The target is a bacterial 2OG-Fe(II) oxygenase: MVNVRQQWIMWSGQVSEDLIDAIIKEAGPTKNAETFNSQEEVRSSQVAWLTRVPWVLDMLYHYVDFANQAAFKANIYKKADIQYTEYHAEQKGHYGLHHDIDWNRNDGFDRKLSVTIQLSDPSDYEGGLFEFTEVESPEKDACKAKGTVLVFPSYLTHKVNPVTKGTRKSLVAWFEGPKWV

The starting antibody Fv, numbered sequentially along each chain, is: VH: QVQLLESGGKLVKPGGSLRLSCAASGFTFDDYYMIWIRQAPGKGLEWISYIGFNGSSIIYADSLMGRFTISRDNAKNSLYLQMNSLRTEDTAVYYCARAEILIRGGEALGLLLDHWGQGTLVTVSS VL: DIVMTQSPLSLPVTPGEPASISCRSSQSLVNYAGYNILEWYLQKPGQSPQLLIYLASNRASGVPDRFSGSGSGTDFTLKISRVEAEDAGVYYCMQMYFGPGTFGGGTKVEIK

A model of the two together, with the target as the first chain:
């Protein structure tokens, strides 16, 4: 028996259809995500930034603050980059194995907690599964459910497997705080 | 021993303002969400608002239309409700409650209102 | 908002007899991990509400085992196997799975 700390917190199917529609409408047109030369795997996705949209930040912080109080106890600010993401089968949409922290950052901030919201119905796509490598991944069907919110420490290595049919839509944000100690 | 004590309820005329307080003791206040619930005379319970541990995660019932503001002061172990533009239908006993976070197998399963105060009566009348 | 509908509105009960209270939600309260995210509260005359049941069927600390909760999805039931005088009061179902939280309209249990 091991009394293991919570490695992630999930709300299965929590976010309403109306709110999902509002997020997608707020995002508008998407663009290709940047390619990272320093990584072993390449990201292929279409993105739009919602960082400057206060109601989206407020909504996301609600979940992140709850998870942080319940499990992680990280020192965070109400400050995040927020990204709407589409993974298209036509582009073999994926995000290779990575974590969300830039250890070379020098401005006194680190990413601390990452949050994702599943915005598309599981029937709209095939593939595109989110997985952790260092910890047990969430149950597959719950993780894929439309409206599922997942919060985890930004240092956890994860990926989005290639989308093989249709389009997977997600909202992701990276909440910041003082540097990790 | 967990204790929650509401205060500040009184008679107020329509259009007036009132600030309610809830003093907490016997637990680590900063580790809990706090909630306001009200009950009009002879009526059922109505959820009003909750607030996260640093005052950041606030949700209100849609029916309030921006007239109420929840806040907390963790240094004073106190929860507040600022009520503006009061109407006769706001007449109620106002309760504060502590919310225990429930998680099983990584699933966030809600908030349990495991301790309630005794309530404070607000009367809005001409 | 999620509408929580309780029946009956009033339930007179003879001491020692069973009681059954229904709660229906306008949306399913079962999540994809199989948890039914519904709570029951009791408000005794002149008192603040108290938590009775969470996750549809789990008794809160100190709640006698004559209280039981059941149900799944949209339909939930609170049962009292042998009603005692101290069980008089108004019973509320409540959800906070979908924000904002909502209470049912209440069921008044009266001892005859």
């Amino acid at each position: 028996m091991v009394n293991v700390r919570q490695q992630w917190i999930m709300w299965s199917g929590q976010v309403s259809e109306d709110l999902i529609d509002a997020i997608i409408k707020e995002a508008g047109p998407t663009k290709n995500a940047e390619t990272f030369n320093s990584q072993e795997e390449v990201r292929s996705s279409q993105v739009a930034w919602l960082t400057r949209v206060p109601w989206v930040l407020d909504m996301l912080y609600h979940y992140v603050d709850f998870a942080n109080q319940a499990a992680f106890k990280a020192n965070i600010y109400k400050k995040a980059d927020i990204q709407y993401t589409e993974y298209h089968a036509e582009q073999k949409g994926h995000y290779g194995l990575h974590h969300d922290i830039d250890w070379n950052r020098n401005d006194g901030f680190d990413r601390k907690l990452s949050v994702t919201i599943q915005l598309s119905d599981p029937s709209d796509y095939e593939g595109g599964l989110f997985e952790f490598t260092e910890v047990e991944s969430p149950e597959k069907d719950a993780c894929k459910a439309k409206g599922t919110v997942l919060v985890f420490p930004s240092y956890l290595t994860h990926k989005v497997n290639p989308v093989t049919k249709g389009t997977r839509k997600s909202l992701v944000a990276w909440f910041e705080g003082p540097k990790w100690v | 021993q967990v204790q929650l004590l509401e205060s500040g309820g009184k008679l107020v005329k329509p259009g007036g303002s009132l600030r309610l307080s809830c003093a907490a003791s016997g637990f680590t206040f900063d580790d809990y969400y706090m909630i306001w619930i009200r009950q009009a005379p002879g009526k059922g319970l109505e959820w009003i608002s909750y607030i996260g541990f640093n005052g950041s995660s606030i949700i209100y019932a849609d029916s309030l239309m921006g007239r109420f503001t929840i806040s907390r002061d963790n240094a004073k172990n106190s929860l507040y409700l600022q009520m503006n533009s009061l109407r006769t239908e706001d007449t109620a006993v106002y309760y504060c409650a502590r919310a225990e976070i429930l998680i099983r197998g990584g699933e966030a399963l809600g908030l349990l209102l495991d301790h309630w105060g005794q309530g404070t009566l607000v009367t809005v009348s001409s | 908002d999620i509408v929580m509908t309780q029946s009956p509105l009033s339930l007179p009960v003879t001491p020692g007899e069973p009681a059954s209270i229904s709660c229906r939600s306008s949306q399913s309260l079962v999540n994809y991990a199989g948890y039914n995210i519904l709570e029951w509260y009791l408000q005794k005359p002149g008192q603040s509400p108290q938590l009775l049941i969470y996750l549809a069927s789990n008794r809160a600390s100190g709640v006698p085992d004559r209280f039981s909760g059941s149900g799944s999805g949209t339909d939930f039931t609170l049962k009292i196997s042998r009603v005692e005088a101290e069980d008089a009061g108004v019973y509320y179902c409540m959800q906070m799975y979908f924000g904002p939280g909502t209470f049912g309209g209440g069921t008044k249990v009266e001892i005859k």

Every structure and binding effect described here is a computational prediction rather than a measurement.

Heavy S57 touches target H62 and hydrogen-bonds to D65, while heavy E107 hydrogen-bonds to target S12. Should heavy S57T with E107Q be considered a predicted gain of binding? No, it is neutral, and the parent sequence stays. Threonine loses the D65 bond. Glutamine keeps the S12 bond and adds contact with target M10, so a charge seems unnecessary there.

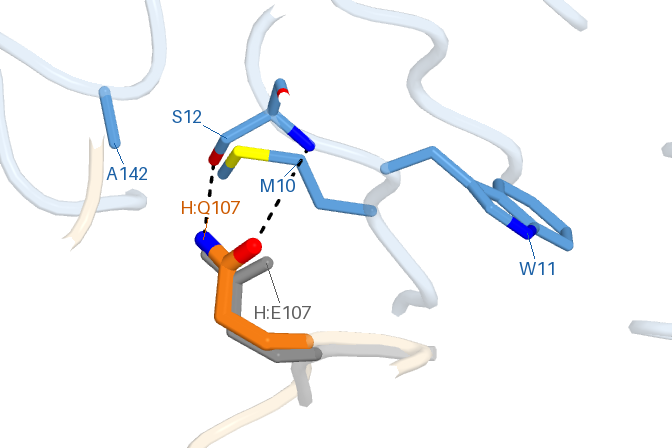
Heavy E107Q near target M10 and S12, with the old side chain gray, the new one orange and target residues blue. Throughout, dashed lines are the polar contacts of just the one model drawn; the discussion ignores those that don't recur across predictions.

Heavy G52 grazes target D65, and light Y32 rests against target S12, G13, A142 and A145. Is the antibody predicted to bind better with heavy G52K and light Y32E? No, about the same. Lysine forms a salt bridge with D65 and hydrogen-bonds to target H62, but glutamate loses A142, and heavy S57 loses its D65 bond. Gains and losses may cancel.

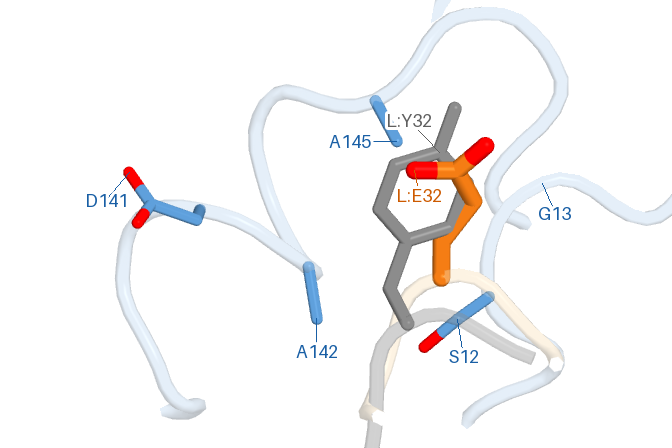
Light Y32E beside target S12, G13, A142 and A145.

Heavy Y32 makes no lasting target contact, whereas heavy S57 bonds to target D65. Do you expect heavy Y32D with S57A to push predicted affinity up or down? Neither direction, it seems. Aspartate stays out of contact and alanine simply leans on D65, suggesting that the serine's bond is dispensable.

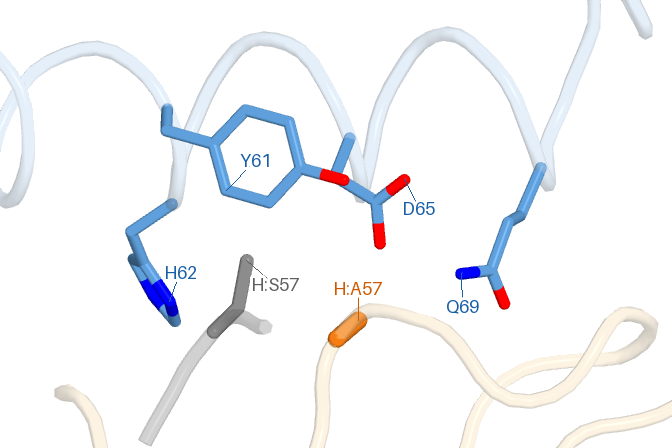
Heavy S57A near target H62 and D65.

Heavy F53 lies against target Q69, near where heavy S57 meets H62 and D65. Would heavy F53L with S57L make a better or a worse predicted binder? Neither; it stays comparable. Heavy L53 keeps the Q69 contact and adds a backbone hydrogen bond, while heavy L57 retains only H62. Position 53 apparently needs no ring.

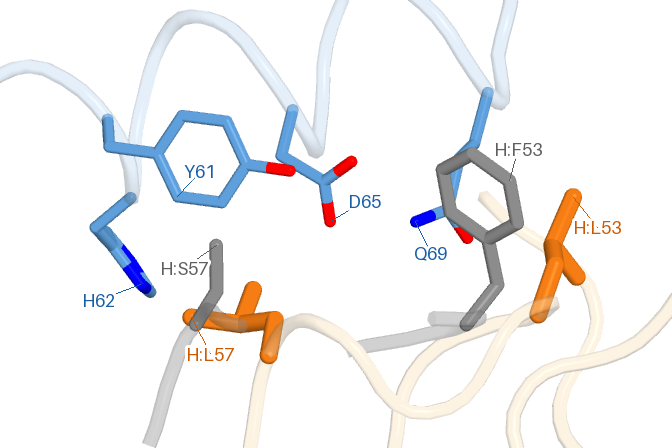
Heavy F53L and S57L facing target H62, D65 and Q69.

Heavy Y50 hydrogen-bonds to target H62, heavy F53 meets target Q69, heavy G105 skims target W8, and heavy L111 contacts target F66. Does combining heavy Y50F, F53L, G105L and L111P count as a predicted gain? No, it loses binding and is dropped. Heavy L53 adds F66 and L105 gains little, while F50 cannot form the H62 bond and P111 leaves the target. Proline may disturb CDR-H3, though this trial cannot single it out.

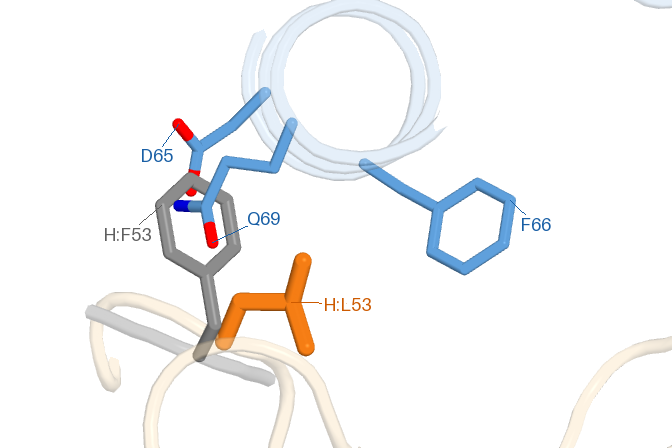
Heavy F53L near target F66 and Q69, with the old binder laid onto the new pose.

In CDR-L3, light F98 brushes target Q14 and light G99 makes no sustained contact. Does modelled binding improve with light F98L and G99L? No, it is about the same. Light L99 reaches target H62, but light Y97 loses its packing against Q14, perhaps offsetting that gain.

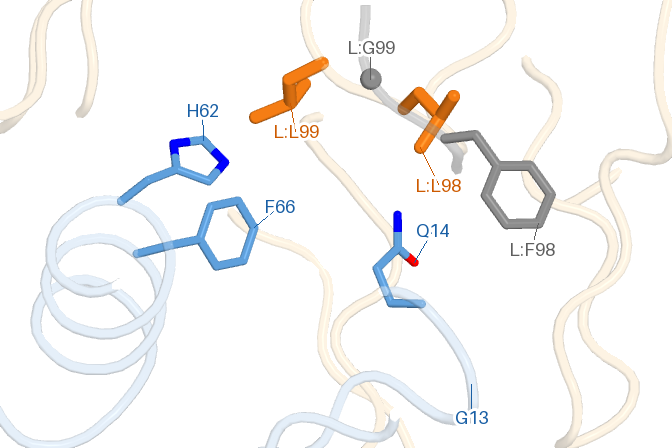
Light F98L and G99L with target Q14 and H62.

Light Y32 covers target S12, G13, A142 and A145, while light G99 remains out of contact. Would you say light Y32G with G99F moves predicted affinity up or down? Up, and this becomes the parent sequence. Light G32 forms a backbone-to-backbone hydrogen bond with S12, light F99 meets target H62, and light Y97 gains target W11. Glycine may let CDR-L1 approach more closely while the ring suits histidine, but their contributions cannot be separated.

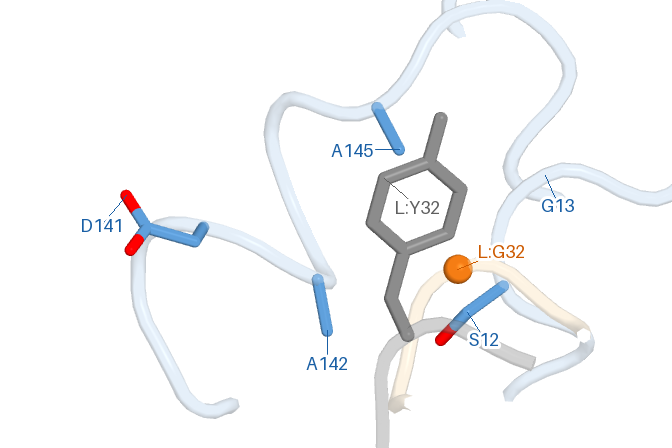
Light Y32G beside target S12, G13, A142 and A145.

Heavy I101 sits against target F66 and A70, and light F99 against target H62. Do heavy I101G and light F99W give a better or a worse modelled binder? Neither, so the parent sequence stands. Glycine hardly reaches F66 and tryptophan loses H62. New contacts between heavy S56 and target Y61 might compensate.

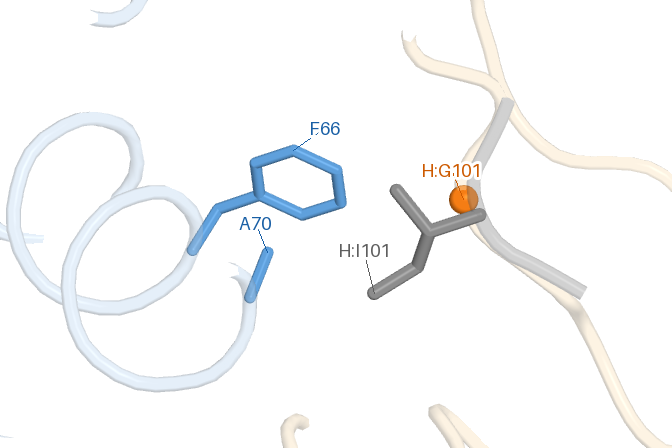
Heavy I101G opposite target F66 and A70.

Heavy I101 contacts target F66 and A70, and heavy I103 contacts target Q6 and I9. Should heavy I101R with I103E be considered a predicted gain? No, it loses a great deal of binding and is discarded. Arginine trades A70 for target Q69, glutamate keeps only I9, and heavy S56 and S57 lose their bonds to target D65. Placing charges against largely nonpolar surfaces is a likely cost, though either mutation could dominate.

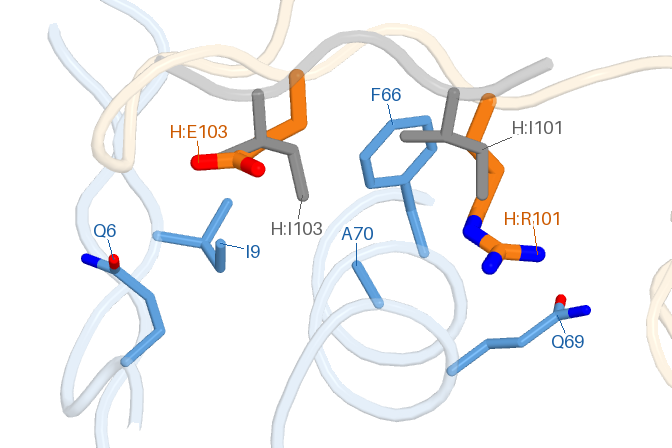
Heavy I101R and I103E among target Q6, I9, F66, Q69 and A70.

In the parent sequence, heavy Y50 only grazes target H62, and heavy F53 lies against target Q69. Is predicted binding better with heavy Y50Q and F53N? No, about the same. Glutamine gives up an already faint contact, while heavy N53 keeps Q69 and bonds to it through the backbone, which needs no particular side chain.

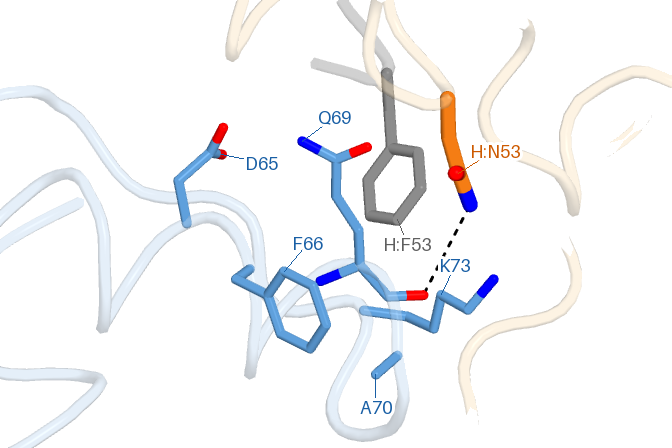
Heavy F53N near target F66 and Q69.

Heavy Y33 touches target F66, while light Y97 touches target W11 and Q14 and bonds to Q14 through its backbone. Which way do heavy Y33F and light Y97F push predicted affinity? Up, and both enter the parent sequence. Heavy F33 adds target Q69, and light F97 keeps only the backbone bond. Elsewhere, heavy Y50 bonds to target H62, heavy N54 bonds to Q69, and light N31 meets target S12. Shedding the hydroxyls may let the loops settle better.

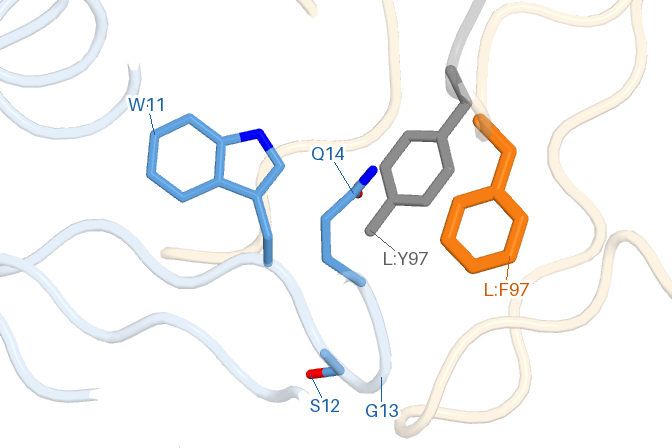
Light Y97F beside target W11 and Q14.

Heavy G52 skims target Q69, heavy F53 and N54 touch it and bond to it through their backbones, and light M96 has no regular target contact. Can you judge whether heavy G52T, F53A and N54D with light M96Q make a better or a worse predicted binder? A better binder, and all are carried forward. Heavy T52 hydrogen-bonds to target D65 and leans on Q69. Heavy D54 adds a Q69 bond despite lying near the like-charged D65. Heavy A53 largely withdraws, and light Q96 stays out of contact. The new polar bonds plausibly help, although heavy S56 and S57 lose theirs to Q69.

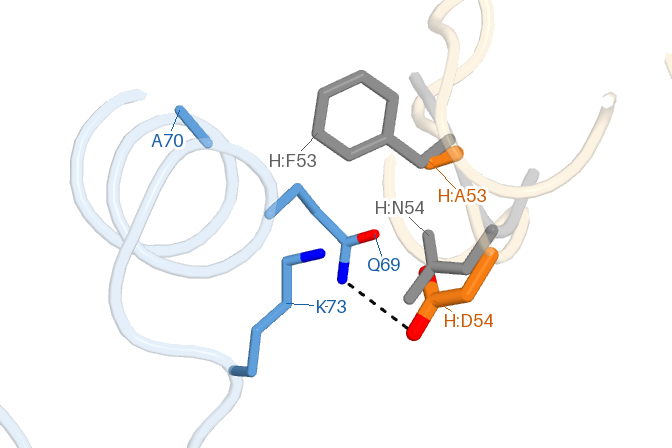
Heavy F53A and N54D near target Q69 and A70.

Through their backbones, heavy G106 bonds to target Q6 and M10, and light G32 to target S12. Is heavy G106M with light G32R a predicted gain of binding? No, it is a large loss, and both glycines stay. Methionine touches target Q6, Q7 and W8 and keeps the M10 bond, but loses the Q6 bond. Arginine touches S12 and target A145 but loses the S12 bond. Added bulk probably hinders close backbone approach at one or both sites.

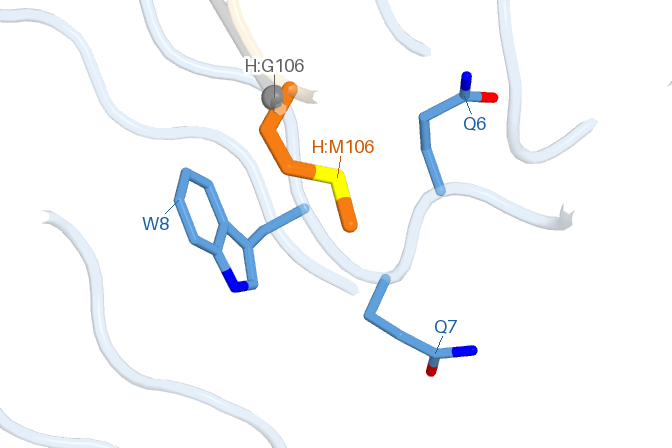
Heavy G106M alongside target Q6, Q7 and W8.

Heavy I101 rests on target F66 and A70, and light I37 makes no persistent contact. Is the antibody expected to bind better with heavy I101V and light I37L? Yes, better, and both are kept. Valine preserves both contacts, and leucine just reaches target Q14. Light N31 now bonds to Q14 and light F98 meets target S16, although heavy S56 and E107 each lose a hydrogen bond. The benefit may come indirectly, from how the light loops sit.

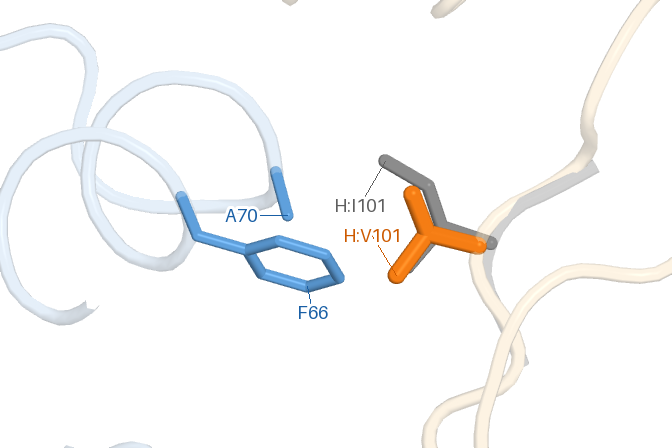
Heavy I101V against target F66 and A70.

This design is the best overall, with a confidently modelled interface and far better predicted binding than the start: VH: QVQLLESGGKLVKPGGSLRLSCAASGFTFDDYFMIWIRQAPGKGLEWISYITADGSSIIYADSLMGRFTISRDNAKNSLYLQMNSLRTEDTAVYYCARAEVLIRGGEALGLLLDHWGQGTLVTVSS VL: DIVMTQSPLSLPVTPGEPASISCRSSQSLVNGAGYNLLEWYLQKPGQSPQLLIYLASNRASGVPDRFSGSGSGTDFTLKISRVEAEDAGVYYCMQQFFFPGTFGGGTKVEIK

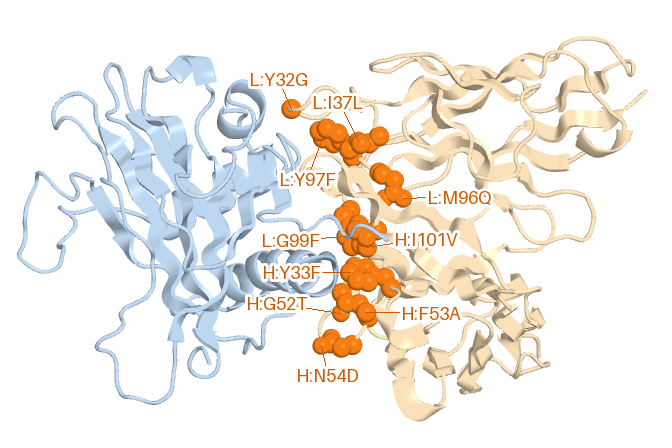
The final complex, with the target pale blue, the binder pale orange and side chains that differ from the start as orange spheres.

Along the target's helix, the predictions favor nonpolar side chains at heavy F33, V101 and L111 against F66, with heavy Y50, heavy I59 and light F99 around H62. Short polar residues at heavy T52 and D54 suit target D65 and Q69, while heavy positions 53 and 57 tolerate variety.

From target Q6 to Q14, they favor backbone hydrogen bonds from heavy G106 and A108 and light G32 and F97, supported by nonpolar heavy I103 on target I9 and polar light N31 on Q14. The things to avoid, each seen only in combination, are charges at heavy 101 and 103, bulk replacing the glycines at heavy 106 and light 32, and possibly proline at heavy 111.